Mutating a nanobody against a prenyltransferase

The target is a prenyltransferase, or possibly one domain of it: MDREKLIETLRKASPAHGDYETNILNGAYDNNWPVWYAAYVVGVLGMEAIKPAKLTRLLIEAYEEHQKQNPDADWPTFYADYIINNLT

The starting binder is this nanobody, numbered sequentially along its chain: QVQLQESGGGLVQPGGSLRLSCAASGDLSRFGIVGWYRQAPGHQRELVAVKAGHHMITYTESVKGRFTISRDNARKMVYLQMNSLKPEDTAVYYCNAARRSYNYNTDTEYSYWGQGTQVTVSS

The two are predicted to dock like this:
């Protein structure tokens, strides 16, 4: 998995998800954002890179670790490093 | 329609900390945007922090690194953690919840405000 491509994809997922919240969820907060982000990332990187369910779990874990360790760190970079380091 | 009620304000010394809470009367998840604003005497109400969706957070420059906004939809709460407080942070703090939109600051039909809580930072 290409680290820089994953960072870029995650950074773009946030505004793309914002369009989904605005136009599909009628402005509501999406409590299921990890599922949406996982589907977005798999759609960009391809199904061979990672299975959607595994990526969903890693996104939940990455969020929790980011909040615990360094919430001020750039979150797409932090998440990408977490995901790559936990692919096994 | 939701009612918002702030709490956690008070008198604190410079350098101190406070955690503001905002309780919603209903389903907070209907609102993609939560925020904190403040108004000091003789000044206009100003943005302090806004959280749009999960990852988009904006702070006014004077509070960056000192204040943290968060939301807990299960508990119907919005929070503002305020650290390293300064006398210039003295104000009434207001909680806000709104639907996410491209112009969320102008969509008052789906924007709700609390009554405010006083924060006073003085020796």
């Amino acid at each position: 998995m290409d680290r820089e491509k994953l960072i870029e994809t995650l950074r773009k997922a946030s505004p793309a998800h914002g369009d989904y919240e605005t136009n599909i969820l009628n402005g509501a907060y999406d409590n299921n954002w990890p599922v949406w982000y996982a589907a977005y990332v798999v759609g960009v990187l391809g199904m061979e890179a990672i299975k959607p369910a595994k990526l969903t779990r890693l996104l939940i874990e990455a969020y929790e670790e980011h909040q615990k360790q360094n919430p001020d760190a750039d979150w797409p970079t932090f998440y990408a490093d977490y995901i790559i380091n936990n692919l096994t | 329609q939701v009612q918002l009620q702030e709490s956690g304000g008070g008198l604190v010394q410079p350098g101190g900390s406070l955690r503001l809470s905002c309780a919603a009367s209903g389903d907070l998840s209907r609102f993609g945007i939560v925020g904190w604003y403040r108004q000091a005497p003789g000044h206009q109400r100003e943005l302090v922090a806004v959280k749009a969706g999960h990852h988009m957070i904006t702070y006014t420059e004077s509070v960056k690194g000192r204040f943290t906004i968060s939301r807990d939809n299960a508990r119907k709460m919005v929070y503002l953690q305020m650290n390293s407080l300064k006398p210039e942070d003295t104000a009434v703090y207001y909680c806000n919840a709104a639907r996410r939109s491209y112009n969320y600051n102008t969509d008052t039909e789906y924007s709700y405000w609390g009554q405010g809580t006083q924060v006073t930072v003085s020796s």

All structures and binding changes here come from a prediction model and its scoring of the interface, not from experiments.

Q: The binder's G53, in CDR2, lies just within reach of the target's E21 and Y29. What does G53M do?

A: The candidate is expected to be a far weaker binder than the starting design, which remains the incumbent. The model cannot place it reliably on the target. Glycine has no side chain, so there may be no room here for methionine.

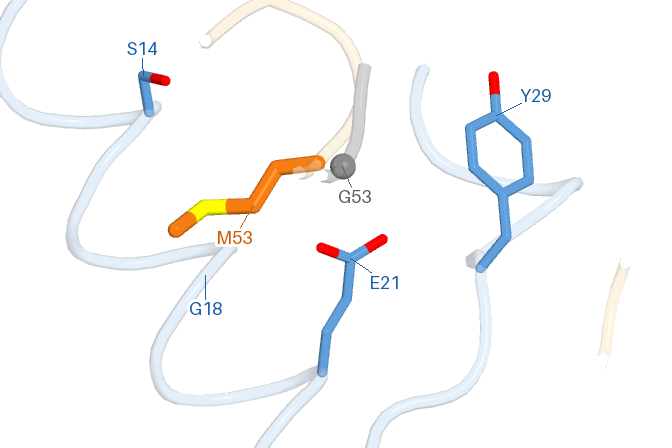
G53M near target S14, G18, E21 and Y29, with the old side chain in gray, the new one in orange and target residues in blue. Each close-up shows one of several predicted models, with close polar atoms joined by dashes; some don't hold up in repeat predictions, and the text doesn't count them.

Q: The next candidate pairs G53R, at that same glycine, with R99K in CDR3, where the arginine rests against target G27. How does it fare?

A: Predicted affinity falls sharply, again with no trustworthy pose, and neither mutation is kept. The two cannot be separated, though crowding at position 53 would fit both this result and the last.

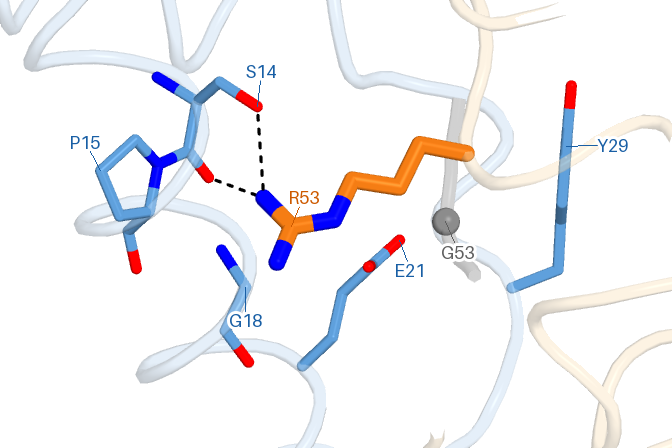
G53R with target S14, P15, G18, E21 and Y29.

Q: In the binder's CDR3, S101 grazes target T22. What comes of S101T?

A: The candidate is about level with the incumbent, which stays. Threonine packs against target N26, but its extra methyl group brings no evident benefit.

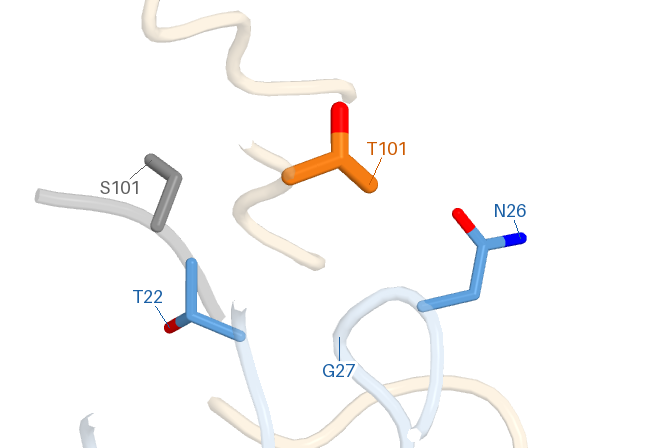
S101T with target T22, N26 and G27, the old binder laid onto the new pose.

Q: The binder's F31, in CDR1, only brushes the target loop residues G27, A28 and Y29. What is the effect of F31V?

A: It is predicted to bind more weakly and is dropped. Valine brushes the same three residues, so the contacts do not explain the loss. The aromatic ring may help hold the binder's own loop in shape.

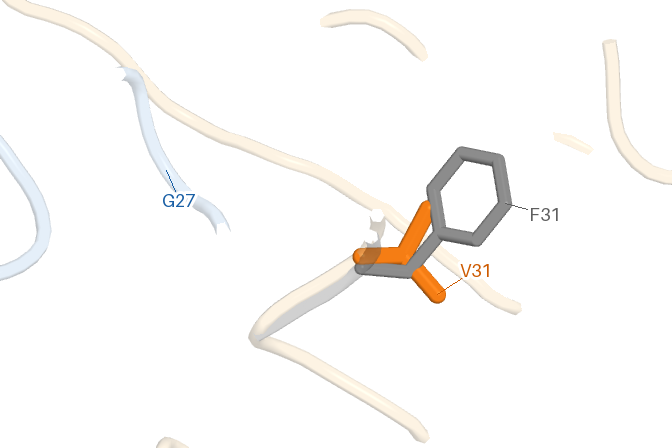
F31V beside target G27.

Q: The binder's R100, in CDR3, forms a salt bridge with target E21, packs against target G27 and shares a backbone hydrogen bond with it. What happens with R100G?

A: Predicted affinity falls, and the incumbent stands. Glycine has only faint contact with target T22 and G27. Losing the charge pair and the backbone bond probably accounts for the drop.

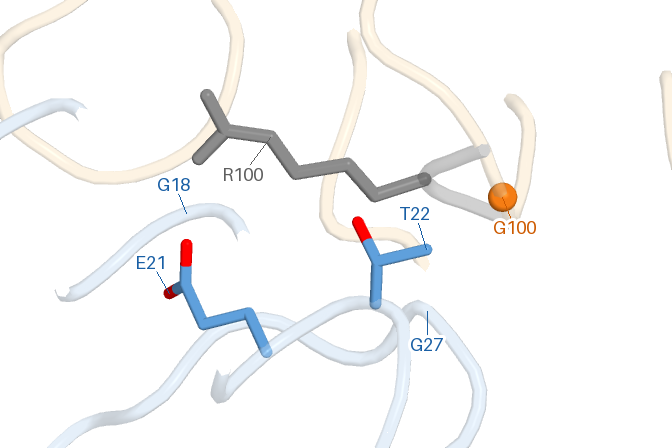
R100G with target G18, E21, T22 and G27.

Q: How does R100H compare, replacing the same arginine that pairs with target E21?

A: This candidate is also inferior to the incumbent by the score and is set aside. Histidine keeps the backbone bond to target G27 and packs against E21 and G27, but makes no salt bridge. Both replacements lose that bridge, suggesting that the target's E21 favors a positive partner.

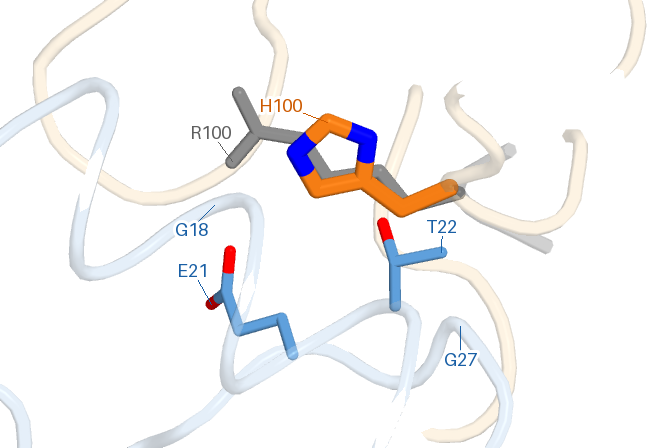
R100H with target G18, E21, T22 and G27.

Q: In the binder's CDR1, S29 and G32 make backbone hydrogen bonds with target Y29 and G27, respectively. What do S29I and G32R do together?

A: The candidate is predicted to bind more tightly and becomes the incumbent, carrying both mutations forward. Both backbone bonds survive. I29 adds packing against target Y29 and N31, while R32 lies against target G18, E21, G27 and Y29 and forms a salt bridge with E21. The binder's R100 gives up its own bridge. Larger side chains covering more of the target plausibly explain the gain, though this comparison cannot divide the credit.

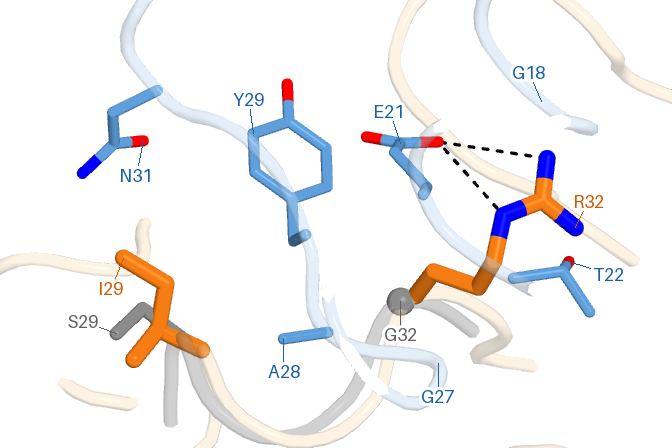
S29I and G32R with target G18, E21, T22, G27, A28, Y29 and N31.

Q: The binder's F31 still has only slight contact with target G27, A28 and Y29. What does F31I do?

A: Predicted affinity drops steeply, no dependable pose emerges, and F31 stays. Like valine, isoleucine is hydrophobic but branched near the backbone, and perhaps neither can stand in for a flat ring in supporting CDR1.

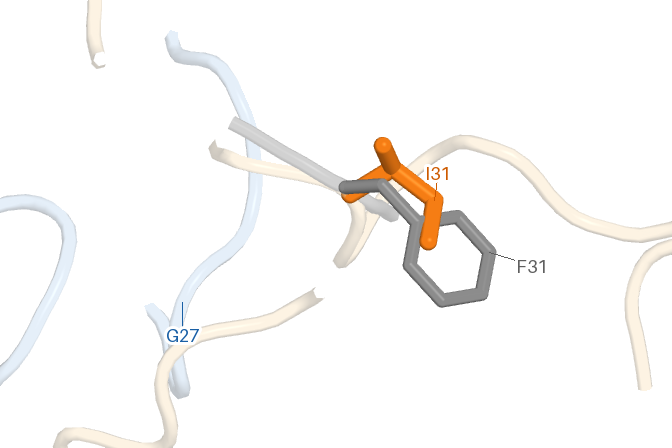
F31I beside target G27, the variant laid onto the earlier design's pose.

Q: In the incumbent, CDR3 residue Y102 skims target T22 and N23. What follows from Y102N?

A: Predicted binding is essentially unchanged, and the mutation is not adopted. Asparagine hydrogen-bonds to target N23, and elsewhere the binder's M56 settles against target P15. A new hydrogen bond need not pay, perhaps because it only replaces one with water.

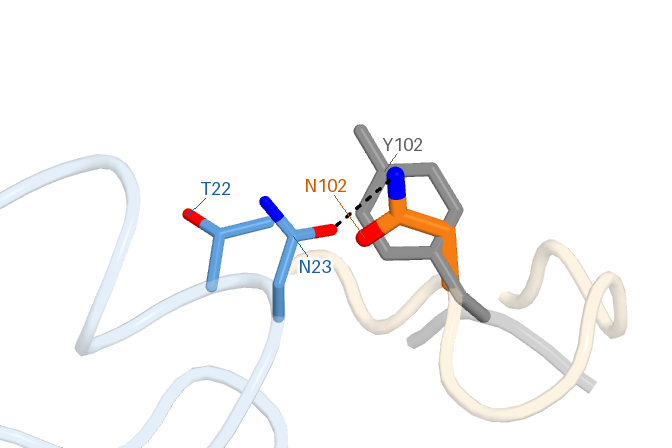
Y102N with target T22 and N23.

Q: The binder's F31 brushes target G27, A28 and Y29, and its R100 now only grazes target T22, N26 and G27. How does F31N with R100K fare?

A: The candidate is far inferior by the score, lacks a reliable pose and is discarded. Lysine preserves the charge, and earlier changes to F31 were costly alone, so suspicion falls on F31N without being proof.

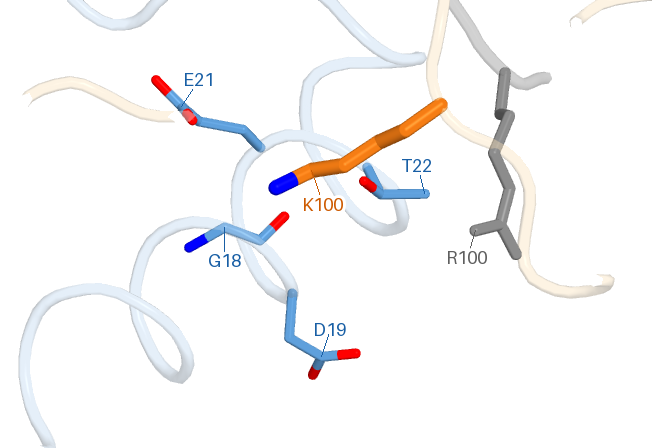
R100K with target G18, D19, E21 and T22, the variant laid onto the earlier design's pose.

Q: The binder's H55, in CDR2, sits among target W33, Y37, W75 and Y79 and hydrogen-bonds to both tyrosines. What if H55F accompanies F31N, at the phenylalanine beside the target loop?

A: It is expected to be a much weaker binder, its placement is uncertain, and the incumbent holds. Phenylalanine cannot make histidine's hydrogen bonds, but F31N could be responsible by itself, so the cost of H55F is unknown.

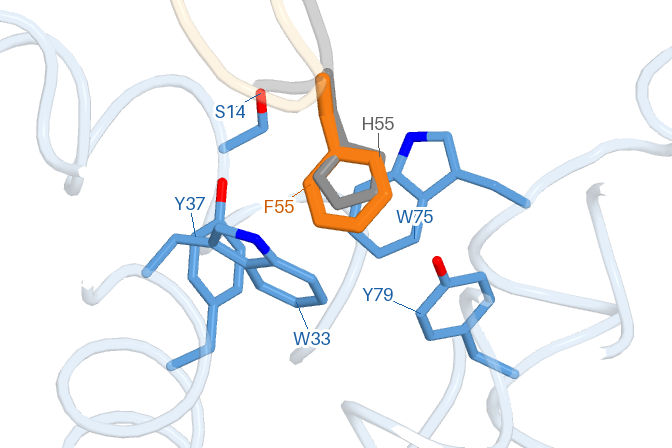
H55F with target S14, W33, Y37, W75 and Y79.

Q: The binder's R32 pairs with target E21, bonds to the backbone of G27 and packs against G18, E21, G27 and Y29. What does R32Y do?

A: Predicted affinity falls a long way, so arginine stays. Tyrosine packs only against target Y29, and the pose shifts. The binder's H54 loses its hydrogen bond to target W33 and contact with Y63, gaining packing on H17 and Y29 and a bond to E21. Binder R99 loses a hydrogen bond to the backbone of target N26. A rigid, neutral ring seems a poor substitute for a flexible, charged chain.

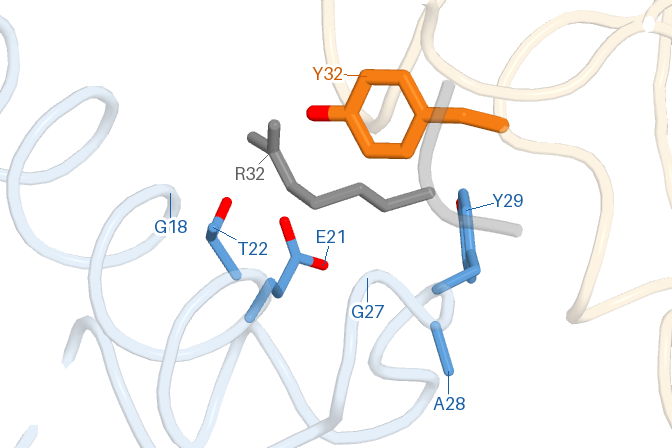
R32Y with target G18, E21, T22, G27, A28 and Y29.

Q: And R32T, in place of the same arginine spanning target G18, E21, G27 and Y29?

A: This candidate is predicted to bind far more weakly and is not kept. Threonine hydrogen-bonds to target E21 and retains the backbone bond and packing at G27, but loses the salt bridge and the packing on G18 and Y29. Both substitutions suggest that arginine's charge and reach matter here.

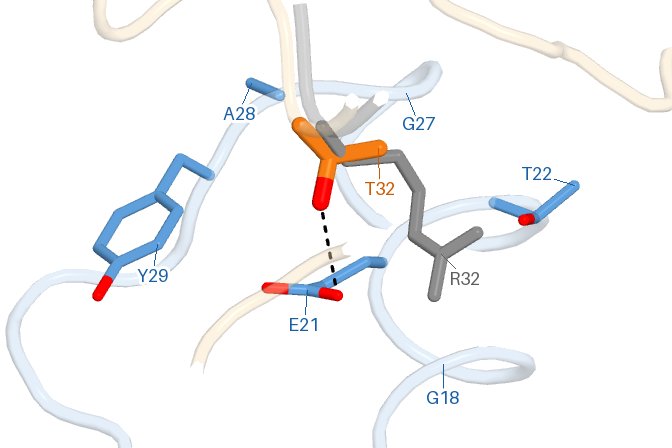
R32T with target G18, E21, T22, G27, A28 and Y29.

Q: The binder's M56, in CDR2, lightly touches target S14 and P15. What is the result of M56Y?

A: The score hardly moves, and methionine is retained. Tyrosine just reaches target S14, so this position probably lies at a tolerant edge of the interface.

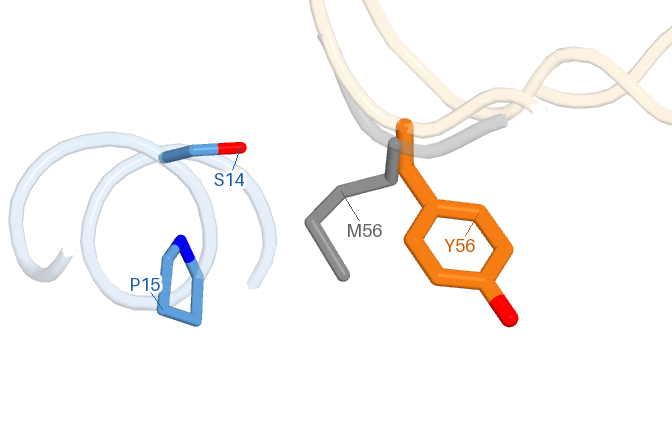
M56Y with target S14 and P15.

Q: The incumbent's S101 now packs against target N26 and hydrogen-bonds to it. How does S101T fare alongside M56Y, next to target S14 and P15?

A: The candidate roughly ties with the incumbent, which stays. Y56 again grazes target S14, and T101 packs against N26 without the hydrogen bond. That bond appears to contribute little.

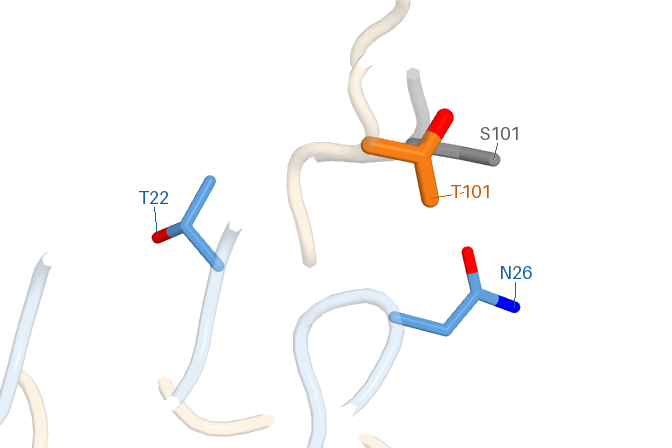
S101T with target T22 and N26.

Q: The binder's H54, in CDR2, hydrogen-bonds to target Y29 and W33 and packs against W33 and Y63. What does H54P do?

A: Predicted affinity rises sharply, and the candidate becomes the incumbent. Proline gives up both hydrogen bonds and packs against target H17, Y29 and W33. Its compact, nonpolar ring may fit these aromatic side chains better, and it may stiffen CDR2 in a suitable shape.

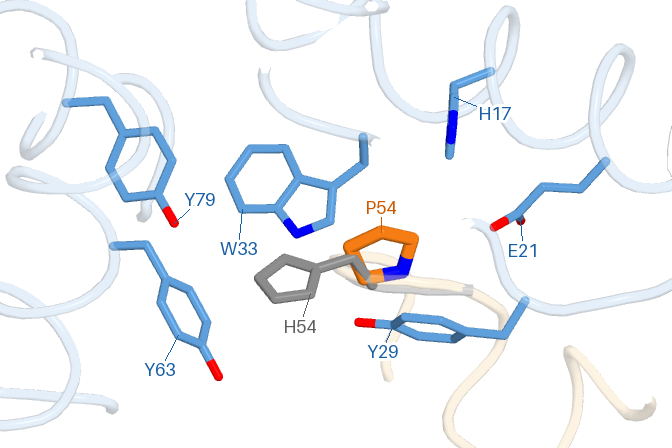
H54P with target H17, E21, Y29, W33, Y63 and Y79.

The best design overall carries S29I, G32R and H54P. It is expected to be a far stronger binder than the start, and its interface is modelled with confidence: QVQLQESGGGLVQPGGSLRLSCAASGDLIRFRIVGWYRQAPGHQRELVAVKAGPHMITYTESVKGRFTISRDNARKMVYLQMNSLKPEDTAVYYCNAARRSYNYNTDTEYSYWGQGTQVTVSS

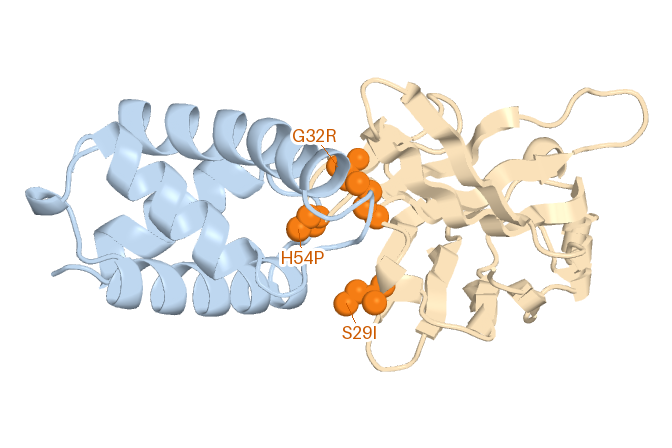
The final complex, with the target in pale blue, the binder in pale orange and the side chains that differ from the start as orange spheres.

The predictions favor a binder that holds the target's G27 to Y29 loop through backbone hydrogen bonds from positions 29 and 32, with a long, positive side chain at 32 to meet target E21. Isoleucine at 29 adds packing, though it was never tested alone. In CDR2 they favor proline at 54 against target H17, Y29 and W33. Beside it, H55 offers both a ring and hydrogen bonds to target W33, Y37, W75 and Y79, although its contribution was not isolated. The binder's framework residues R71 and N73 meet target Y29 and N31, and its R99 meets target N26 and G27.

Binder positions 56, 101 and 102 tolerate the changes tried without predicted gain. The predictions argue against bulk at binder position 53, leaving target E21 without a positive partner, and replacing the binder's F31, however little of the target it touches.